Biochemist: How does a nanobody grip a surface where hydrophobic side chains lie among charges of both signs? That is the problem at this site on the bacterial UPF0251 protein BXY64_1991.

The target sequence is: MPRRTRLRKVVEPPRFKGYRPYGVNSKRRESIELLYEEYEAIKLADYDLMNHKEAAEIMGISRPTFARIYEAARRKIAQALVEAKNIKTVYGNAIMDKDWFVCNKCHARFNIPKTMTSDKCPACNSNDIESLNK

The starting nanobody is: EVQLVESGGGVVQPGGSLRLSCAASGFKIIAYYMAWYRQAAGIERELIASIRGRRRTNYVDSVKGRFTISRDNSENTMYLQMNSLRAEDTGLYYCARSYYYGNVPDYWGQGTLVTVSS

A model of the two together, with the target as the first chain:
Amino acid sequence: MPRRTRLRKVVEPPRFKGYRPYGVNSKRRESIELLYEEYEAIKLADYDLMNHKEAAEIMGISRPTFARIYEAARRKIAQALVEAKNIKTVYGNAIMDKDWFVCNKCHARFNIPKTMTSDKCPACNSNDIESLNK
Amino acid sequence: EVQLVESGGGVVQPGGSLRLSCAASGFKIIAYYMAWYRQAAGIERELIASIRGRRRTNYVDSVKGRFTISRDNSENTMYLQMNSLRAEDTGLYYCARSYYYGNVPDYWGQGTLVTVSS
Repeated sequence: MPRRTRLRKVVEPPRFKGYRPYGVNSKRRESIELLYEEYEAIKLADYDLMNHKEAAEIMGISRPTFARIYEAARRKIAQALVEAKNIKTVYGNAIMDKDWFVCNKCHARFNIPKTMTSDKCPACNSNDIESLNK
Repeated sequence: EVQLVESGGGVVQPGGSLRLSCAASGFKIIAYYMAWYRQAAGIERELIASIRGRRRTNYVDSVKGRFTISRDNSENTMYLQMNSLRAEDTGLYYCARSYYYGNVPDYWGQGTLVTVSS
């Protein structure tokens, strides 16, 4: 049996697909893949200013695991800034408690309540939506 | 299961104060944007205040300086302190769990009525 990676709770996906630096030829540069759990770790520790114990509890992981994810996220962001690389968000080893979607027409990101069955974007009514959960 | 229960509404004189509470269960409020919405008669619910983490609050201009949103993470409860109340503040006040700065609500409380009248 292959070893299973412990999933990390992520409350909401990033609002964006990625970043591109301006003022350089970013189309030729590699993208750094920022995982949803890495984005969440930065949000909890650096945006919300939680300590690592509290943030780890939110994500359903151990404090040492949180510290490793957080350190990896900071290194990736620093590399992207210093080397002018693109950032691309990737689902990673995350779990979200809701089903999340993105509209390919208007780029809105949304979840659908379990009591509703809709395959349309609530913002622009397009049926061109894509699941963000894996 | 997610539940939000508002309390603290009532009748108050203009210039008075009220403190609303929103007790949450089934999730930790610290992990979400939490919001207060207000619905006056004949009008759609409007976002009036939101909170994320300890320091990130937003208010609409009509309540800024008079209302203060806060939370107690150990009690898993959000508050709205409403001071200098005006007749225009009369309405049904809803607590909401939200995403993306309070603009994407997914669960609501039942609402608590605030009436400001002389």

Structural biologist: It has to cover the greasy patches while finding partners for the polar groups it buries. All structures and binding outcomes here are computed predictions, with no experimental measurement behind them. Numbering runs sequentially along each chain, not by an antibody scheme.

Biochemist: The opening round is Y99L, in the binder's CDR3. What does that tyrosine touch?

Structural biologist: It lies against target V11, E12 and W100. With leucine, predicted binding is about the same, so the change is not kept. L99 retains only W100, and binder D106 loses its salt bridge to target K98. New hydrogen bonds from binder R54 to the target backbone at D48 and L49 may compensate.

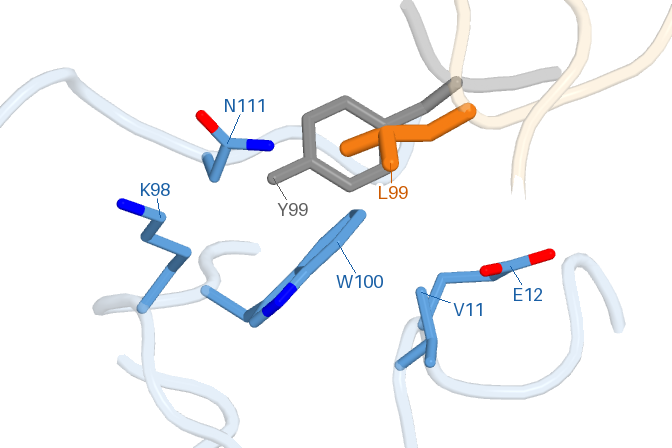
Y99L is shown with target V11, E12, K98 and W100, the old side chain gray, the new one orange and target residues blue. Dashes in these pictures mark polar contacts in a single prediction; the description keeps to bonds found in a majority of the models.

Biochemist: What about I30L, Y33E, T57I and Y101S together?

Structural biologist: In CDR1, I30 touches target M50 and Y33 hydrogen-bonds to target Y47. T57 in CDR2 has no stable partner, and Y101 in CDR3 rests on target R15. The combination is expected to enhance affinity and becomes the best design so far. L30 spans target M50, E54 and I58, while S101 keeps R15 and hydrogen-bonds to target E12 through both backbone and side chain. E33 and I57 make no lasting contact, and binder R54 gains bonds to target D48 and E54. Broader packing and added polar pairing may both help, but no single change can take the credit.

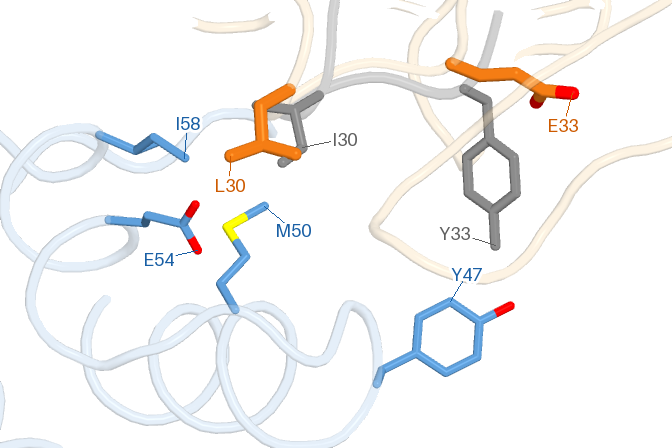
I30L and Y33E are shown with target Y47, M50, E54 and I58.

Biochemist: How do A31Y and Y107W fare?

Structural biologist: A31 in CDR1 sits against target I58, and Y107 in CDR3 grazes target K98. The pair comes out far behind in the prediction. The binder cannot be placed reliably, so there are no new contacts to interpret. Tyrosine may be too bulky for the alanine's space, though the tryptophan could also be responsible.

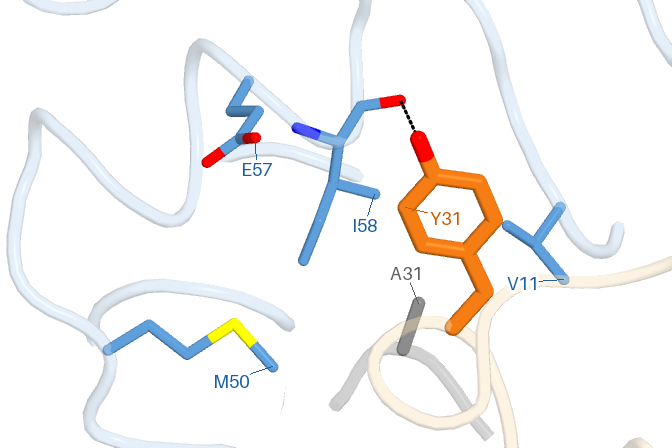
A31Y is shown with target V11, M50, E57 and I58.

Biochemist: And G53K with Y107N?

Structural biologist: G53 in CDR2 just brushes target D48, as Y107 does K98. This is a large predicted loss. Both replacements remain marginal contacts, but binder R54 loses its bonds to target D48 and E54, and binder R56 its hydrogen bond to the target Y47 backbone. Perhaps CDR2 needs glycine's backbone freedom to place those arginines, although this round does not isolate that change.

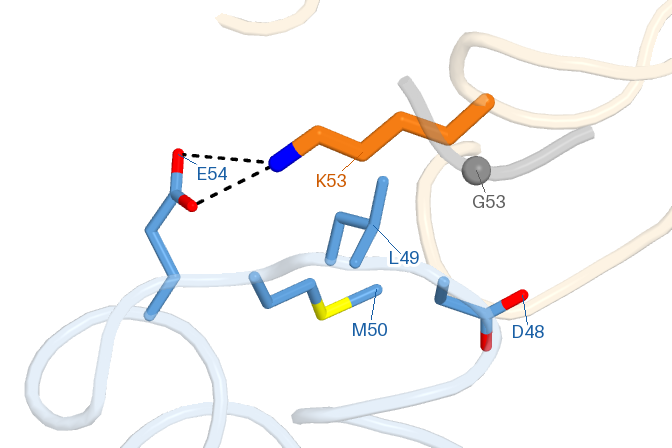
G53K is shown with target D48, L49, M50 and E54.

Biochemist: What happens with R55A and N103P?

Structural biologist: R55 in CDR2 skims target L49, while N103 in CDR3 has no regular partner. The pair is predicted to improve binding, and both changes are carried forward. Neither new residue holds onto the target, so contacts do not explain the gain. Proline might stiffen CDR3 in a useful shape.

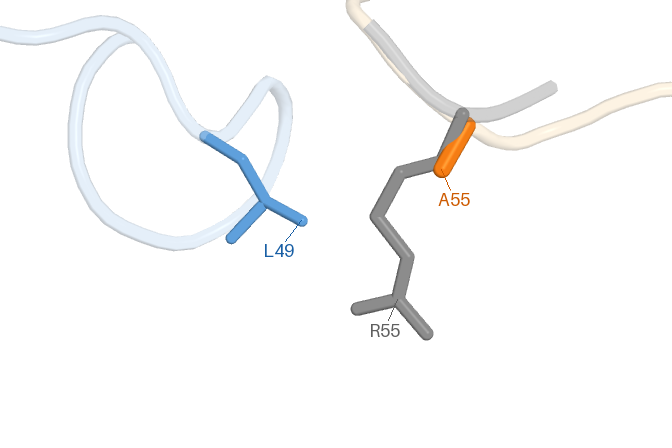
R55A is shown with target L49.

Biochemist: What does K28L do in CDR1?

Structural biologist: K28 leans on target I58. The leucine variant is predicted to bind more weakly. It still touches I58, while a hydrogen bond to target Y47 passes from binder R52 to R56. Lysine's charge may suit the nearby target E57, though no salt bridge is modelled.

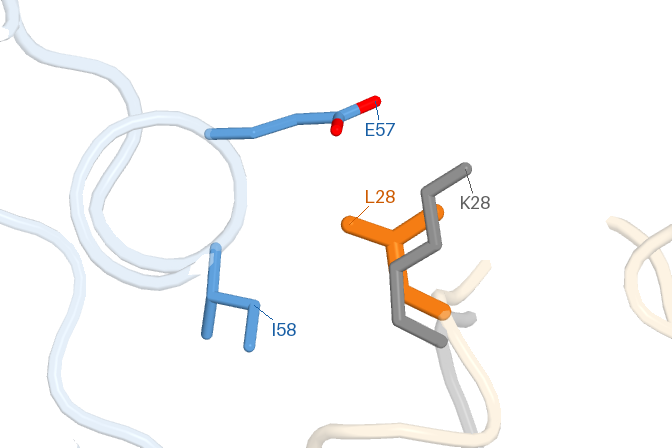
K28L is shown with target E57 and I58.

Biochemist: Suppose Y32W, R52L, Y99G and D106Q come together.

Structural biologist: Y32 touches target V11, R52 hydrogen-bonds to target Y47, and D106 pairs with target K98. Y99 covers target V11, E12, K98 and W100 and hydrogen-bonds to D97. Replacing all four is expected to reduce affinity sharply. No dependable binding arrangement emerges, plausibly because contacts in all three loops are disturbed at once.

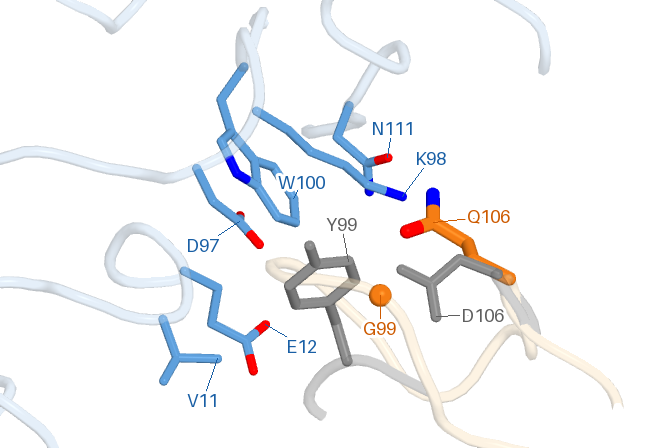
Y99G and D106Q are overlaid on the earlier design's pose, with target V11, E12, D97, K98 and W100.

Biochemist: How about I29L, E33Q, A55R and N58Y?

Structural biologist: None of the four outgoing residues engages the target consistently. The variant comes out behind in the prediction. Of the new ones, only R55 finds a partner, target L49. Binder L30 gains contact with target E54 and I58 as binder K28 leaves I58. These contacts offer no clear cause.

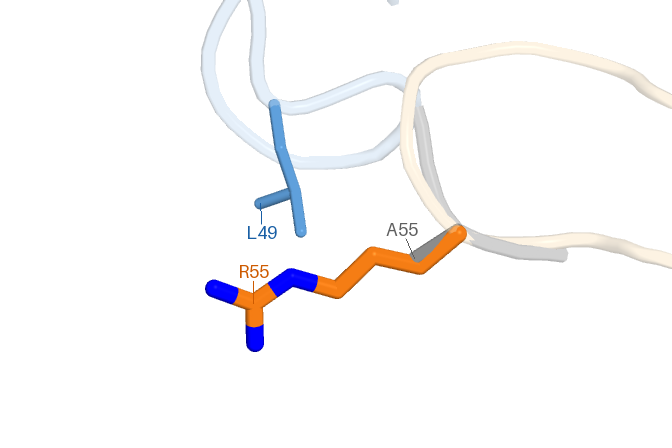
A55R is shown with target L49.

Biochemist: L30I, A55R, S101Y and P103N all restore starting residues. What follows?

Structural biologist: In the best design so far, L30 touches target M50, S101 bonds to target E12 and rests on R15, and A55 and P103 lack stable partners. Reverting them is predicted to impair binding severely. I30 keeps M50 and R55 reaches target L49. Y101 lies against target E12, R15 and R109 without serine's hydrogen bonds, and neighbouring binder Y100 loses its contact with target K43 and its hydrogen bond to D48. The missing polar bonds are a plausible cause, though four changes share the result.

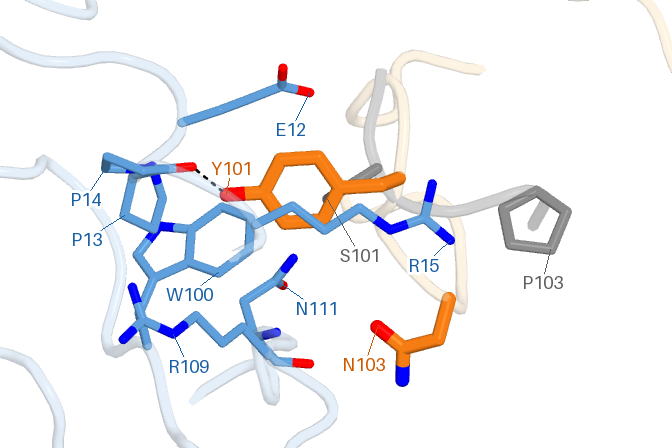
S101Y and P103N are shown with target E12, R15, W100 and R109.

Biochemist: And Y107D alone?

Structural biologist: The tyrosine makes only glancing contact with target K98. The change brings a predicted loss. Aspartate forms no salt bridge with that lysine, binder Y100 again gives up target K43 and its bond to D48, and binder R52 shifts toward target E12 and K43. The tyrosine may therefore matter indirectly, by supporting CDR3.

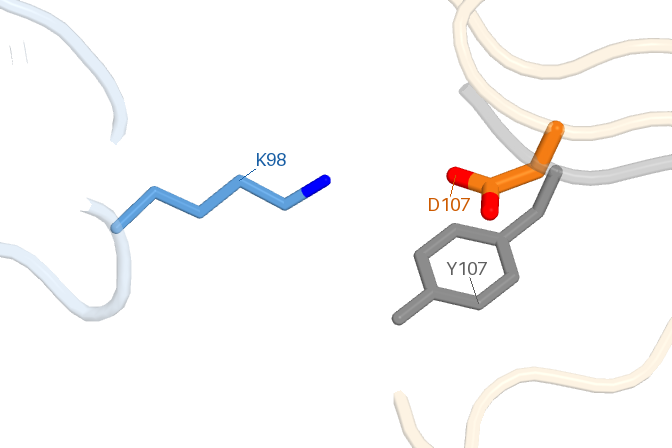
Y107D is shown with target K98.

Biochemist: Back in CDR2, what about G53R with R54S?

Structural biologist: G53 is at the fringe of target D48. R54 hydrogen-bonds to the target backbone at D48 and L49, lies along L49 and forms a salt bridge with target E54. The variant is predicted to bind far more weakly. R53 gains salt bridges to target E40 and D48 and touches L44 and M50, but approaches the positive K43. S54 merely rests on D48, and binder R56 loses its bond to the target Y47 backbone. The new charge pairs apparently cannot replace the original network, which both variants lacking G53 disrupt.

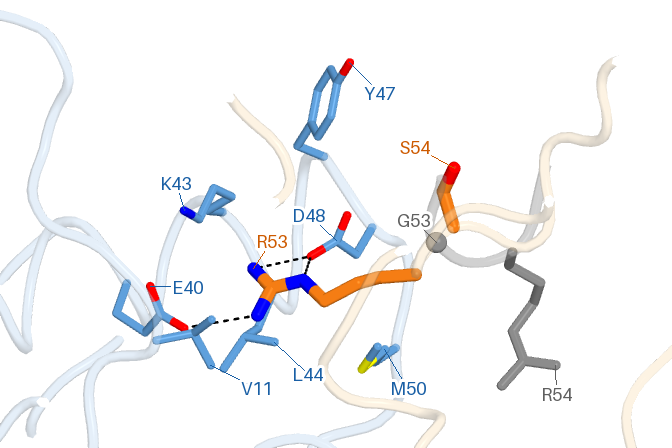
G53R and R54S are shown with target E40, K43, L44, D48 and M50.

Biochemist: What comes of Y32F and R52Q?

Structural biologist: Y32 meets target V11, and R52 hydrogen-bonds to target Y47. Predicted affinity is essentially unchanged, and the pair is not adopted. Phenylalanine and glutamine preserve those same contacts, suggesting that the tyrosine's hydroxyl and the arginine's charge are dispensable here.

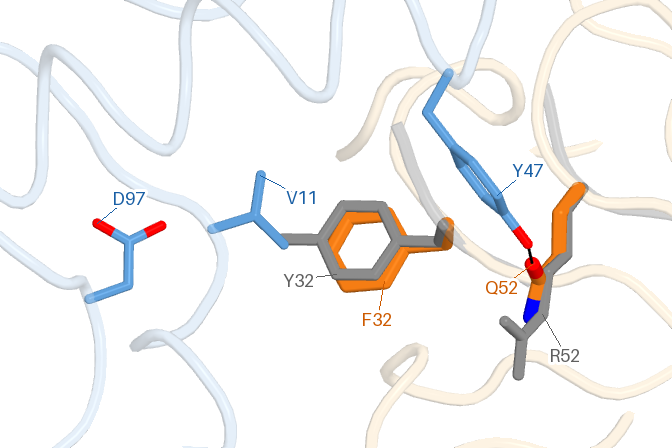
Y32F and R52Q are shown with target V11, Y47 and D97.

Biochemist: And G102N, in CDR3?

Structural biologist: G102 has no persistent contact with the target. Asparagine comes out ahead in the prediction, making this the best design so far. It has no partner either. Elsewhere, binder L30 picks up target E54 and I58, while binder K28 and Y99 release target I58 and K98, respectively. An effect on loop shape is possible, but the contacts leave the reason open.

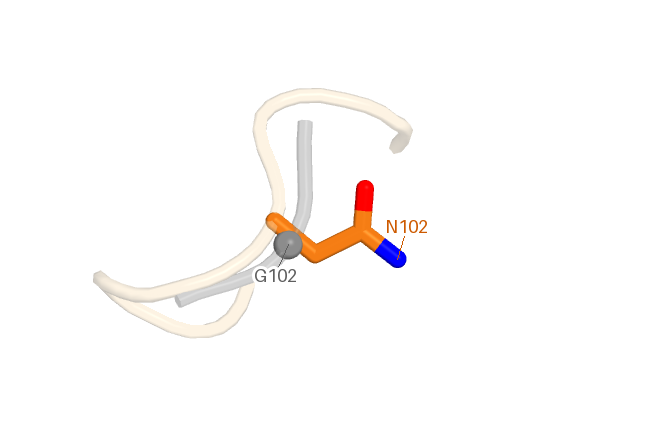
G102N is shown with no target residue close enough to draw.

Biochemist: What does Y100R do?

Structural biologist: Binder Y100 lies against target K43, Y47 and D48, hydrogen-bonds to D48, and bonds to target E12 through its backbone. Arginine gives a large predicted loss. It keeps the backbone bond and forms a salt bridge with D48, but puts positive charge beside K43. Binder R56 also loses its bond to the Y47 backbone. A neutral ring with a hydroxyl probably suits these mixed charges better.

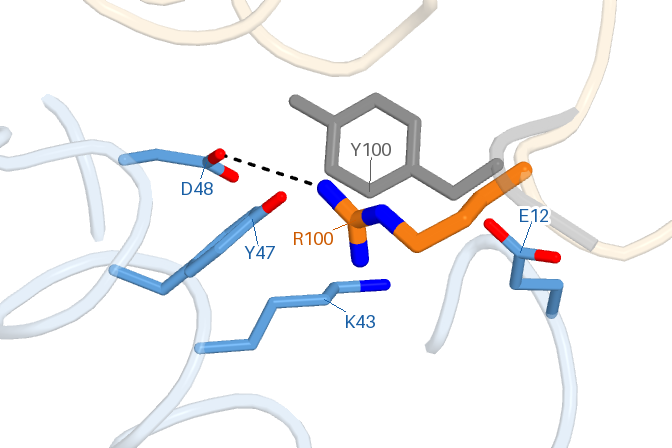
Y100R is shown with target E12, K43, Y47 and D48.

Biochemist: And next door, S101R?

Structural biologist: Serine hydrogen-bonds to target E12 and touches R15. This change is expected to reduce affinity greatly. R101 loses the E12 bonds and lies against R15, like charge against like. Since tyrosine also lacks those bonds, a small polar side chain seems to fit best.

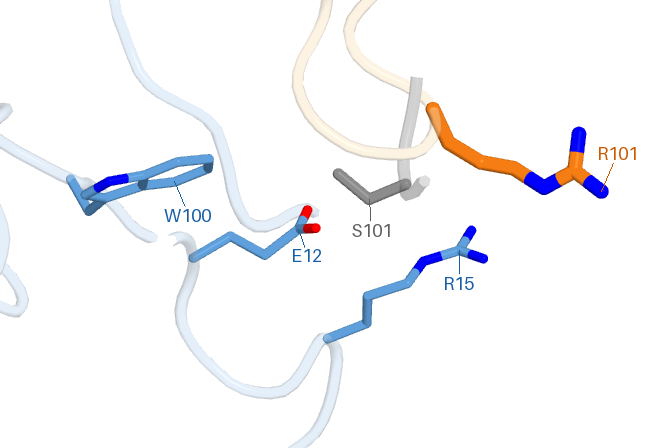
S101R is shown with target E12, R15 and W100.

Biochemist: How does the round with I29L, Y99G, S101P and D106P turn out?

Structural biologist: I29 has no stable partner, Y99 covers target V11, E12 and W100, S101 holds target E12 and R15, and D106 now only grazes target K98. The set falls far behind in the prediction, and the binder shifts position. L29 and G99 have no lasting contacts, P101 meets target F110, and P106 reaches target P113 and T115. Removing a ring and adding prolines, which lack a backbone NH, probably reshapes CDR3.

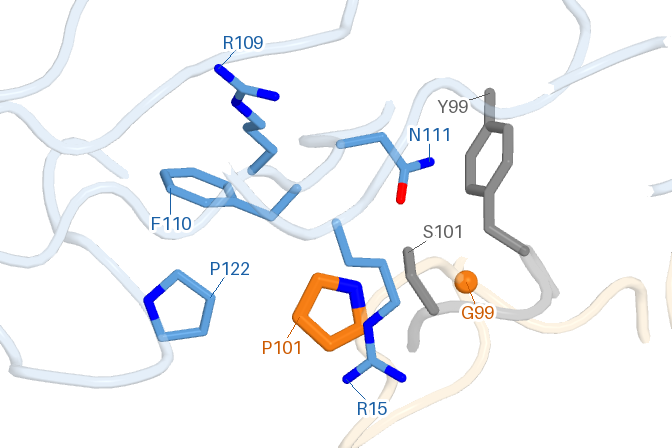
S101P and Y99G are shown with the old binder overlaid on the new pose, beside target R15, R109, F110 and N111.

Biochemist: What about E33F with Y99L?

Structural biologist: E33 has no regular target contact, and Y99 still covers target V11, E12 and W100. Together the changes are predicted to impair binding substantially. F33 finds no partner, and L99 keeps E12 and W100 but not V11. Binder R52 trades its hydrogen bond to target Y47 for a salt bridge with D48, close to K43. Y99L alone is neutral in the starting design, which casts suspicion on E33F, but the surrounding sequence now differs.

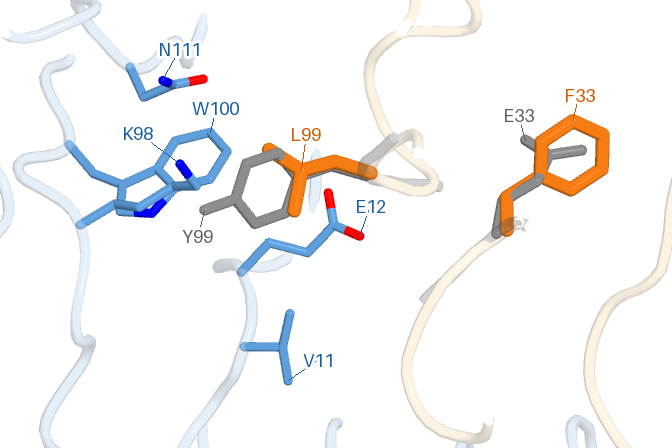
Y99L and E33F are shown with target V11, E12, K98 and W100.

Biochemist: Which design is best overall?

Structural biologist: The one carrying I30L, Y33E, R55A, T57I, Y101S, G102N and N103P. It is predicted to bind far more tightly than the start, with a confidently modelled interface.

Its sequence is: EVQLVESGGGVVQPGGSLRLSCAASGFKILAYEMAWYRQAAGIERELIASIRGRARINYVDSVKGRFTISRDNSENTMYLQMNSLRAEDTGLYYCARSYYSNPVPDYWGQGTLVTVSS

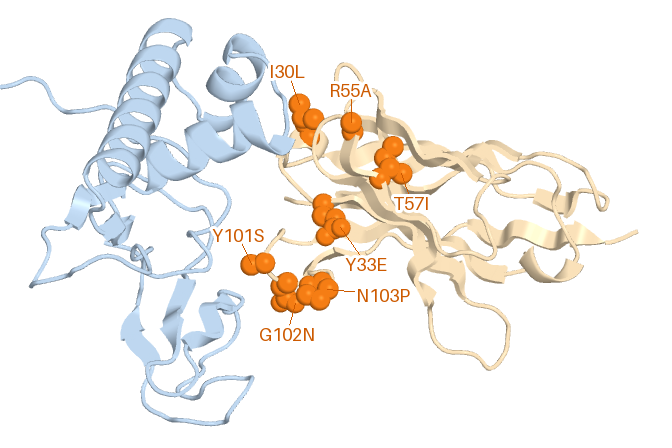
The whole final complex is shown with the target pale blue, the binder pale orange and side chains that differ from the start as orange spheres.

Biochemist: So what does this target want from a binder?

Structural biologist: In CDR3, the predictions favor tyrosine at 100 against target K43, Y47 and D48, and a small hydrogen-bonding residue at 101 for target E12. Single changes support both. They also favor keeping a sizeable side chain at 99 over target W100, asparagine at 102 and tyrosine at 107, the latter two apparently acting indirectly.

In CDR1, the favored surface is hydrophobic: leucine at 30 over target M50 and I58, alanine at 31 against I58, and an aromatic ring at 32 on V11. Lysine does better than leucine at 28. In CDR2, the predictions favor a hydrogen-bond donor at 52 for target Y47, glycine at 53, and arginines at 54 and 56 reaching the target backbone from Y47 to L49. Most of these preferences rest on grouped changes or modelled contacts, so they are less certain.

The predictions argue against placing positive charge beside target K43 or R15, crowding binder positions 31 and 53, and giving up backbone hydrogen bonds for new salt bridges.